Substitutions in a nanobody against a Flavobacteriales DNA glycosylase domain protein

Target, a formamidopyrimidine-DNA glycosylase catalytic domain-containing protein: MPEGPTIVVFKKRLEKFEGKKVTESDGYNNPFAEEISGKKLISVESYGKLLLLDFKDFLITVHFGLFGSFLINETKKVNASFSLFFGDDFINFYVVKIKKIEKDHDFDQELNVFSKKYKLEKTQKLLLEKYADKKIGDVLLNQDVFPGLGNIIRNEVLFLSKIHPESTVDKIPSKKIKELLQIIKEFSKASVELIEQKIWKSSSSVYKKKEWEDKEVLEYVAPKIKRKTYVVEKVQKLY

Starting nanobody (VHH): EVQLVESGGGLVQAGGSLRLSCVASGIEEPMPFSAWYRQPPGNERDWVATIIRGVTNYADSVKGRFTVSRDNAKNTLYLQMNSLEPEDTATYYCWDFLHSIWGQGTLVTVSS

In silico complex, binder last:
Amino acid sequence: MPEGPTIVVFKKRLEKFEGKKVTESDGYNNPFAEEISGKKLISVESYGKLLLLDFKDFLITVHFGLFGSFLINETKKVNASFSLFFGDDFINFYVVKIKKIEKDHDFDQELNVFSKKYKLEKTQKLLLEKYADKKIGDVLLNQDVFPGLGNIIRNEVLFLSKIHPESTVDKIPSKKIKELLQIIKEFSKASVELIEQKIWKSSSSVYKKKEWEDKEVLEYVAPKIKRKTYVVEKVQKLY
Amino acid sequence: EVQLVESGGGLVQAGGSLRLSCVASGIEEPMPFSAWYRQPPGNERDWVATIIRGVTNYADSVKGRFTVSRDNAKNTLYLQMNSLEPEDTATYYCWDFLHSIWGQGTLVTVSS
Repeated sequence: MPEGPTIVVFKKRLEKFEGKKVTESDGYNNPFAEEISGKKLISVESYGKLLLLDFKDFLITVHFGLFGSFLINETKKVNASFSLFFGDDFINFYVVKIKKIEKDHDFDQELNVFSKKYKLEKTQKLLLEKYADKKIGDVLLNQDVFPGLGNIIRNEVLFLSKIHPESTVDKIPSKKIKELLQIIKEFSKASVELIEQKIWKSSSSVYKKKEWEDKEVLEYVAPKIKRKTYVVEKVQKLY
Repeated sequence: EVQLVESGGGLVQAGGSLRLSCVASGIEEPMPFSAWYRQPPGNERDWVATIIRGVTNYADSVKGRFTVSRDNAKNTLYLQMNSLEPEDTATYYCWDFLHSIWGQGTLVTVSS
């Protein structure tokens, strides 16, 4: 499943279509084809795990799920679920879910690490006020707090911050929470480039690794969220 | 304006060592997220190593032979290359993840 940095990479690849008129839209899972056809694609944006296509009066959200993909000016043997044509150029989306939403839909950009409106202090306040008794390793996957934060980022940032995933939010010192949030911002932004260079997983420290610098990486399934978790207990402190 | 300048490349015999430097200028804060890449002649640019908040990771082909380090006081990223092989011949580039910039590169040639 694409994480937030992956959706940012997708946005960047599709920005060349901004300002262009959609001459036709189709696809087997596209009930909005007639509304999209003839419209100008104003912008391509991202929020969390969603790609956002702005057609001035409405947005089309694209959710890639586990197997979603897209191709530019190419086709697969299977039918596209959603297509945009710009004269001779086109985008085919495969195995995606799309929704139409109002232009004034409020995505909380102050929680979005990729936005210029990001406010680290808002996320910190939310954690301490609403999630104080929760495990940090569980809350990192909560899309209402950390839009676009998936399992790779979760495992890597807990390692980089030296926090055990089973630590309870209210037991972690406030300075350490602030450091974790700064690392999440930095690592999420760096992940865009790591993905573009095709080294995101291979350059990881703990994600799907057996060891890091001769220290064991323990693998377990977090009981509440049912997600694989990778921890170096000699490095990551349980609070 | 942020600039990265690599140096320390040159001709070396197989089995030898070199230390590359990447000096950052035009910044007010340390660059904690950095990498080394290399581009062998006629090939694509390959990842060599990352250093992210002091945590290092290496491509399998260089692990145990190369060491990345950073001197924050000098805003300098280093790559210590030991036990060099002819396959290590490449132009070496440094990369800063937070400013999204490359250096100009420094050529390393390893003769057999």

Numbering is sequential along each chain and follows no antibody scheme. All structures and binding changes here come from computation, with nothing measured in the lab.

The site combines a helical surface of the target (F159, L160 and residues from E179 to Q197) with loop residues I199, S202 to S205, W212 and E213. At the start, the nanobody's F33 in CDR1 and W95 and F97 in CDR3 lie against the helical part, and its CDR2 spans helices and loops. Framework Y37 meets target Q197, while framework W47 rests on target I199, S202 and S203. Each candidate is compared with the parent sequence, the best design so far. All substitutions are in the nanobody.

The V55T variant is predicted to lose affinity for the target. In CDR2, valine sits against target F159, L160 and W212, whereas threonine keeps L160 and W212 but loses F159. The side chains are similar in size, so the likely cost is placing a hydroxyl on a hydrophobic patch.

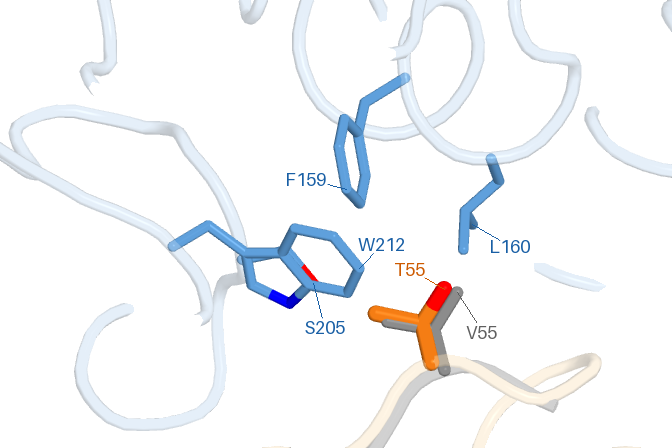
V55T near target F159, L160, S205 and W212, with the old side chain gray, the new one orange and target residues blue. The close-ups each come from a single predicted structure, whose polar contacts are dashed; the text counts only contacts that most of the models share.

N57D appears highly detrimental to predicted binding. This CDR2 asparagine packs against the target's serine loop and hydrogen bonds to S205 and the backbone of S203. With aspartate, the model cannot place the nanobody reliably. Losing the amide donor and adding a charge probably both suit this loop poorly.

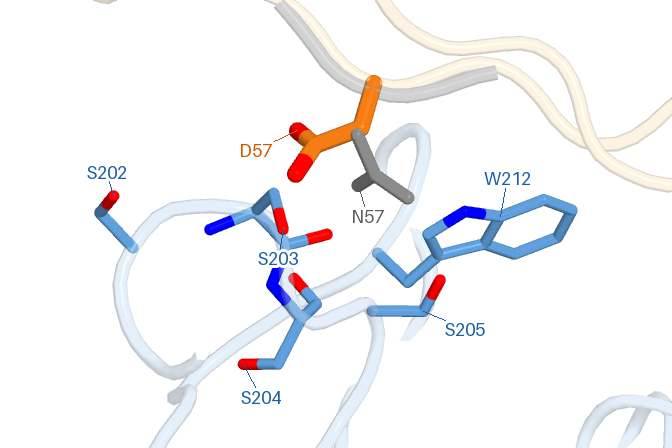
N57D laid onto the parent's pose, with target S202, S203, S204, S205 and W212.

Our model suggests that F33Y enhances recognition of the target. The CDR1 ring still lies on target E186, F187 and A190, and its new hydroxyl bonds to E186, plausibly anchoring it. Elsewhere, nanobody R53 gains a salt bridge to target E179 and nanobody T56 loses its hydrogen bond to target E213. F33Y joins the parent sequence.

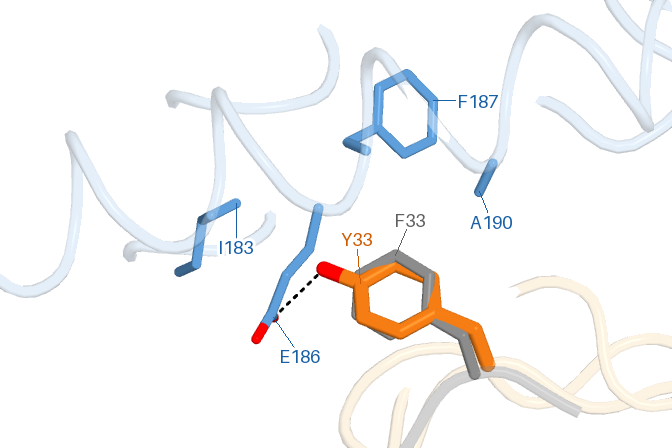
F33Y beside target I183, E186, F187 and A190.

The Y33V variant is expected to bind more weakly. Valine only grazes target E186 and A190, giving up the hydrogen bond and the contact with F187. Nanobody P32 now meets E186, but the bond from nanobody S100 to target E193 disappears. Position 33 seems to need an aromatic ring's reach.

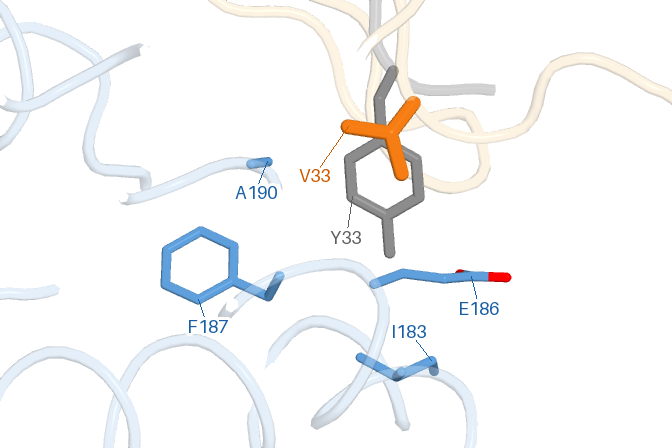
Y33V beside target I183, E186, F187 and A190.

R53Y appears very damaging to modelled binding. The CDR2 arginine packs against target I183 and forms salt bridges with E179 and E186. Tyrosine retains I183 and hydrogen bonds to E186, but is neutral, which suggests that positive charge is what matters among these glutamates.

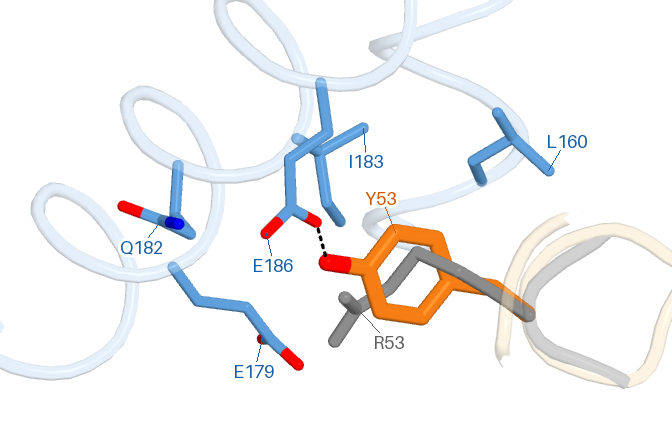
R53Y with target L160, E179, Q182, I183 and E186.

Our model suggests that V55D severely hinders recognition. Where valine covered target F159, L160 and W212, aspartate yields no dependable arrangement of the complex. Burying a carboxylate there would be costly, consistent with the milder penalty for neutral threonine.

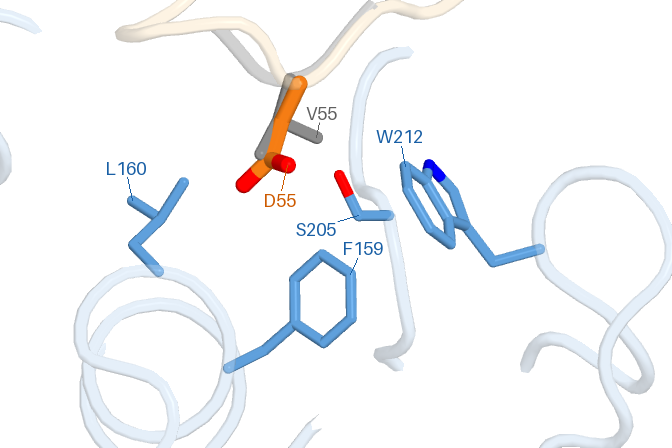
V55D laid onto the parent's pose, with target F159, L160, S205 and W212.

The S100L variant is predicted to lose affinity. In the parent, this CDR3 serine hydrogen bonds to target E193. Leucine touches the same glutamate but cannot bond to it, and nonpolar contact is probably a poor substitute.

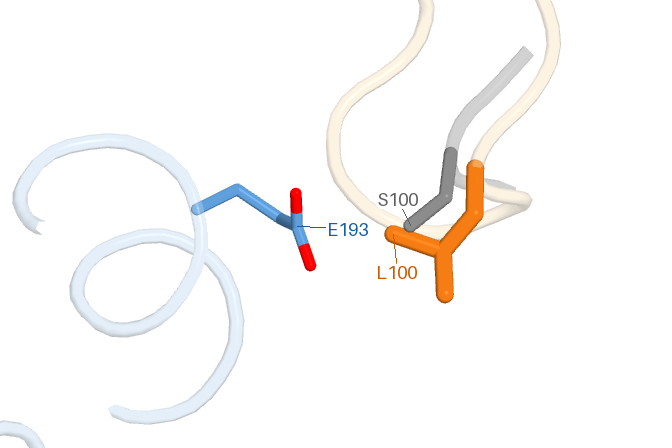
S100L next to target E193.

T56P appears beneficial to computed binding. The CDR2 threonine now only brushes target W212 and E213, and proline only brushes E213, so the contacts do not explain the gain. Proline may stiffen the loop between nanobody V55 and N57. The parent sequence becomes F33Y/T56P.

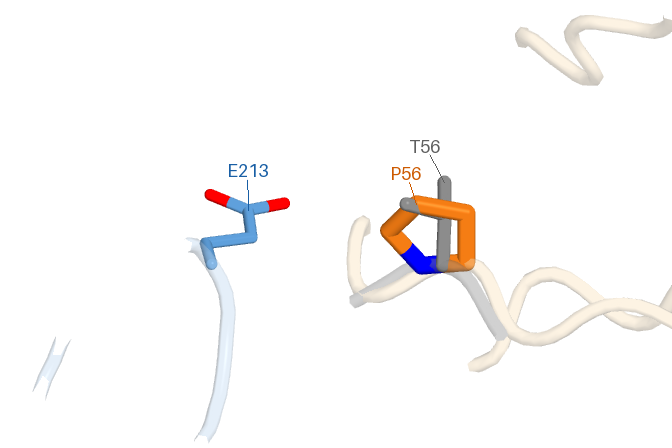
T56P next to target E213.

Our model suggests that L98N hinders recognition. Leucine in CDR3 rests against target E186, while asparagine makes no lasting contact, and neighboring F97 loses its contact with target A190. The leucine may both cover the glutamate's aliphatic portion and help seat CDR3.

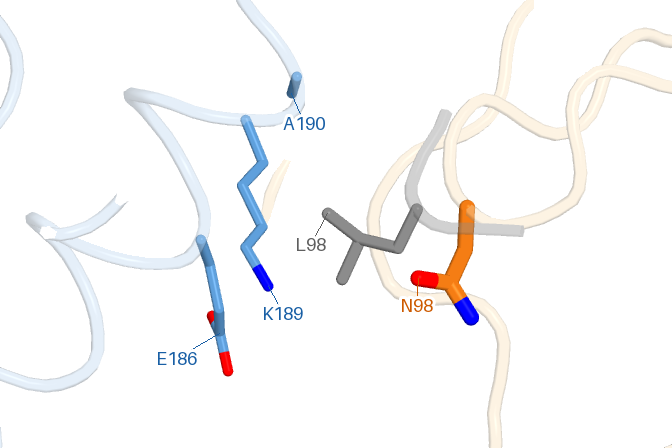
L98N with target E186, K189 and A190.

The S100Y variant is expected to have lower affinity. Tyrosine packs against target E193 without reproducing serine's hydrogen bond, presumably because its hydroxyl sits too far out. Together with leucine, this points to a small donor at position 100.

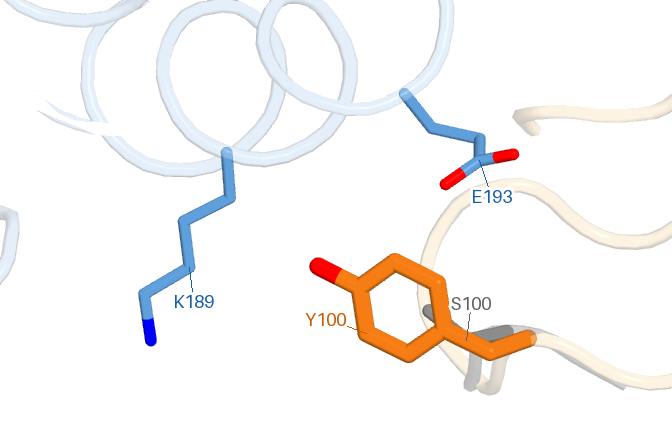
S100Y with target K189 and E193.

I52D appears strongly detrimental to predicted binding. The CDR2 isoleucine contacts target L160, and with aspartate the model finds no convincing way to dock the nanobody. Target L160 and nearby F187 and L194 are nonpolar and likely offer nothing to offset a buried charge.

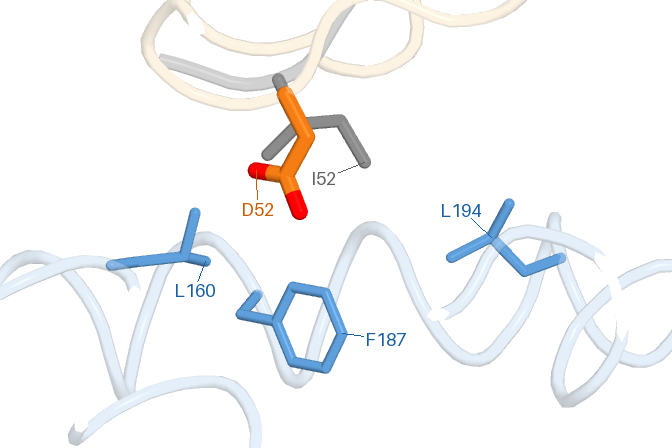
I52D laid onto the parent's pose, with target L160, F187 and L194.

Our model suggests that L98E weakens recognition. Leucine's contact with target E186 is lost, and glutamate finds no stable partner. Like charges may keep the new side chain away from E186.

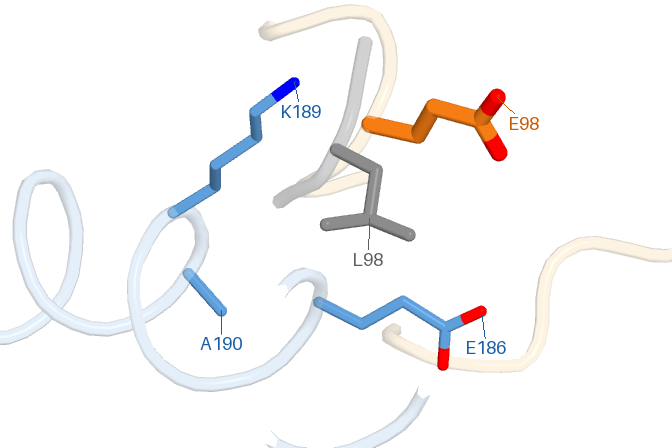
L98E with target E186, K189 and A190.

The N57G variant is predicted to lose affinity. Glycine forfeits asparagine's packing against target S203 and its hydrogen bonds to S205 and the S203 backbone. The penalty is smaller than for aspartate, suggesting that an unsuitable charge here costs more than an absent side chain.

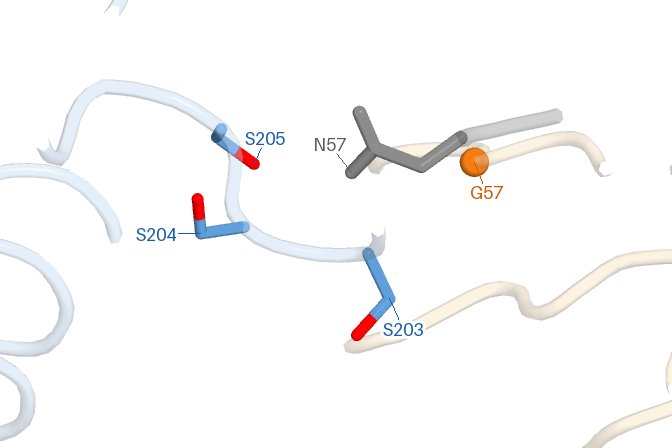
N57G with target S203, S204 and S205.

L98D appears very harmful to modelled binding. Like asparagine and glutamate, aspartate fails to keep leucine's contact with target E186. It may fare worst of these because its short side chain gives the charge little freedom to move away from the acidic surface.

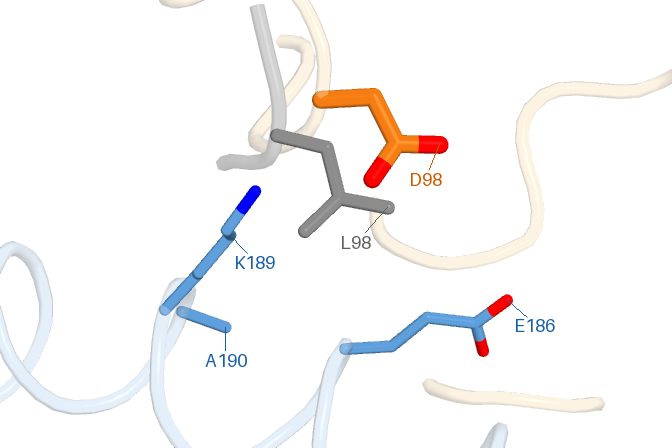
L98D with target E186, K189 and A190.

Our model suggests that F97H greatly hinders recognition. Histidine touches the same target residues as the CDR3 phenylalanine, A190, E193 and L194, but nanobody Y33 loses its hydrogen bond to target E186 and nanobody L98 loses contact with that residue. The smaller, more polar ring probably fits A190 and L194 less well and unsettles its neighbors.

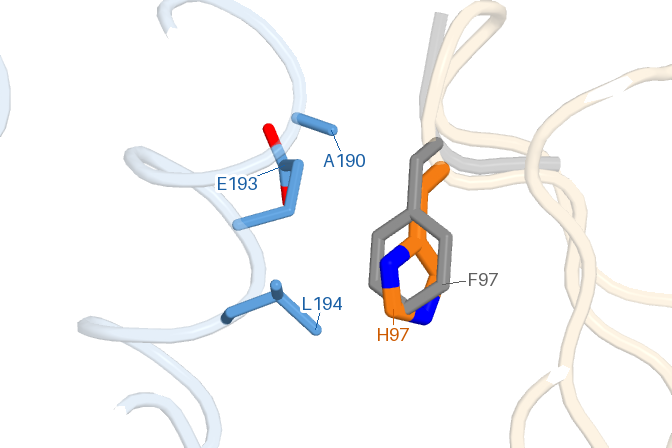
F97H against target A190, E193 and L194.

The I52F variant is predicted to gain affinity. Phenylalanine trades isoleucine's contact with target L160 for F187 and L194, and the backbone of nanobody P56 gains a hydrogen bond to target W212. The larger ring plausibly fills this hydrophobic space more completely. I52F is carried into the parent sequence.

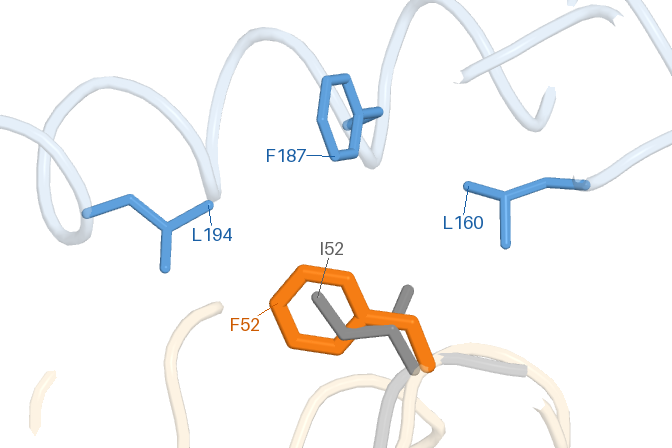
I52F with target L160, F187 and L194.

L98F appears detrimental to computed binding. Like leucine, phenylalanine lies against target E186, but the surrounding contacts shift. Nanobody Y33 loses its packing and hydrogen bond with E186 and meets target L194, while nanobody P32 picks up E186. Nanobody F52 exchanges target F187 for L160. The extra bulk seems to displace Y33, so hydrophobicity alone is not enough at position 98.

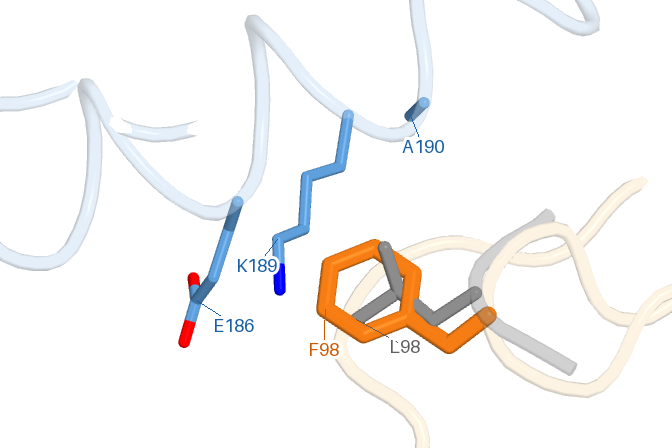
L98F with target E186, K189 and A190.

The best design overall is F33Y/I52F/T56P, predicted to bind far better than the starting nanobody, with a confidently modelled interface.

Final sequence: EVQLVESGGGLVQAGGSLRLSCVASGIEEPMPYSAWYRQPPGNERDWVATIFRGVPNYADSVKGRFTVSRDNAKNTLYLQMNSLEPEDTATYYCWDFLHSIWGQGTLVTVSS

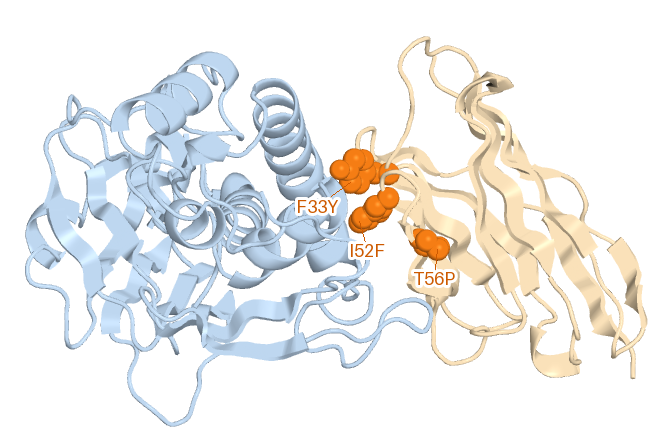
The final complex, with the target pale blue, the nanobody pale orange and the side chains changed by F33Y/I52F/T56P as orange spheres.

The predictions favor a binder that covers this target's hydrophobic patches and meets its glutamates with donors or positive charge. Phenylalanine suits nanobody position 52, against target F187 and L194, and position 97, against A190, E193 and L194. Valine at 55 suits F159, L160 and W212, and leucine at 98 lies on E186 without crowding its neighbors. Tyrosine at 33 provides both a ring and a donor to E186, arginine at 53 pairs with the same glutamate, and serine at 100 bonds to E193. Along the target's loops, the model prefers asparagine at 57 for S203 and S205, and proline at 56, perhaps for its shape. Nanobody Y37, W47 and W95 also contribute contacts, though no candidate tests them.

The changes to avoid, according to the predictions, are above all acidic side chains at 52, 55, 57 and 98, loss of the charge at 53 and a polar ring at 97. The model also disfavors a hydroxyl at 55, an amide at 98, trimming 33 or 57, and added bulk at 98 or 100.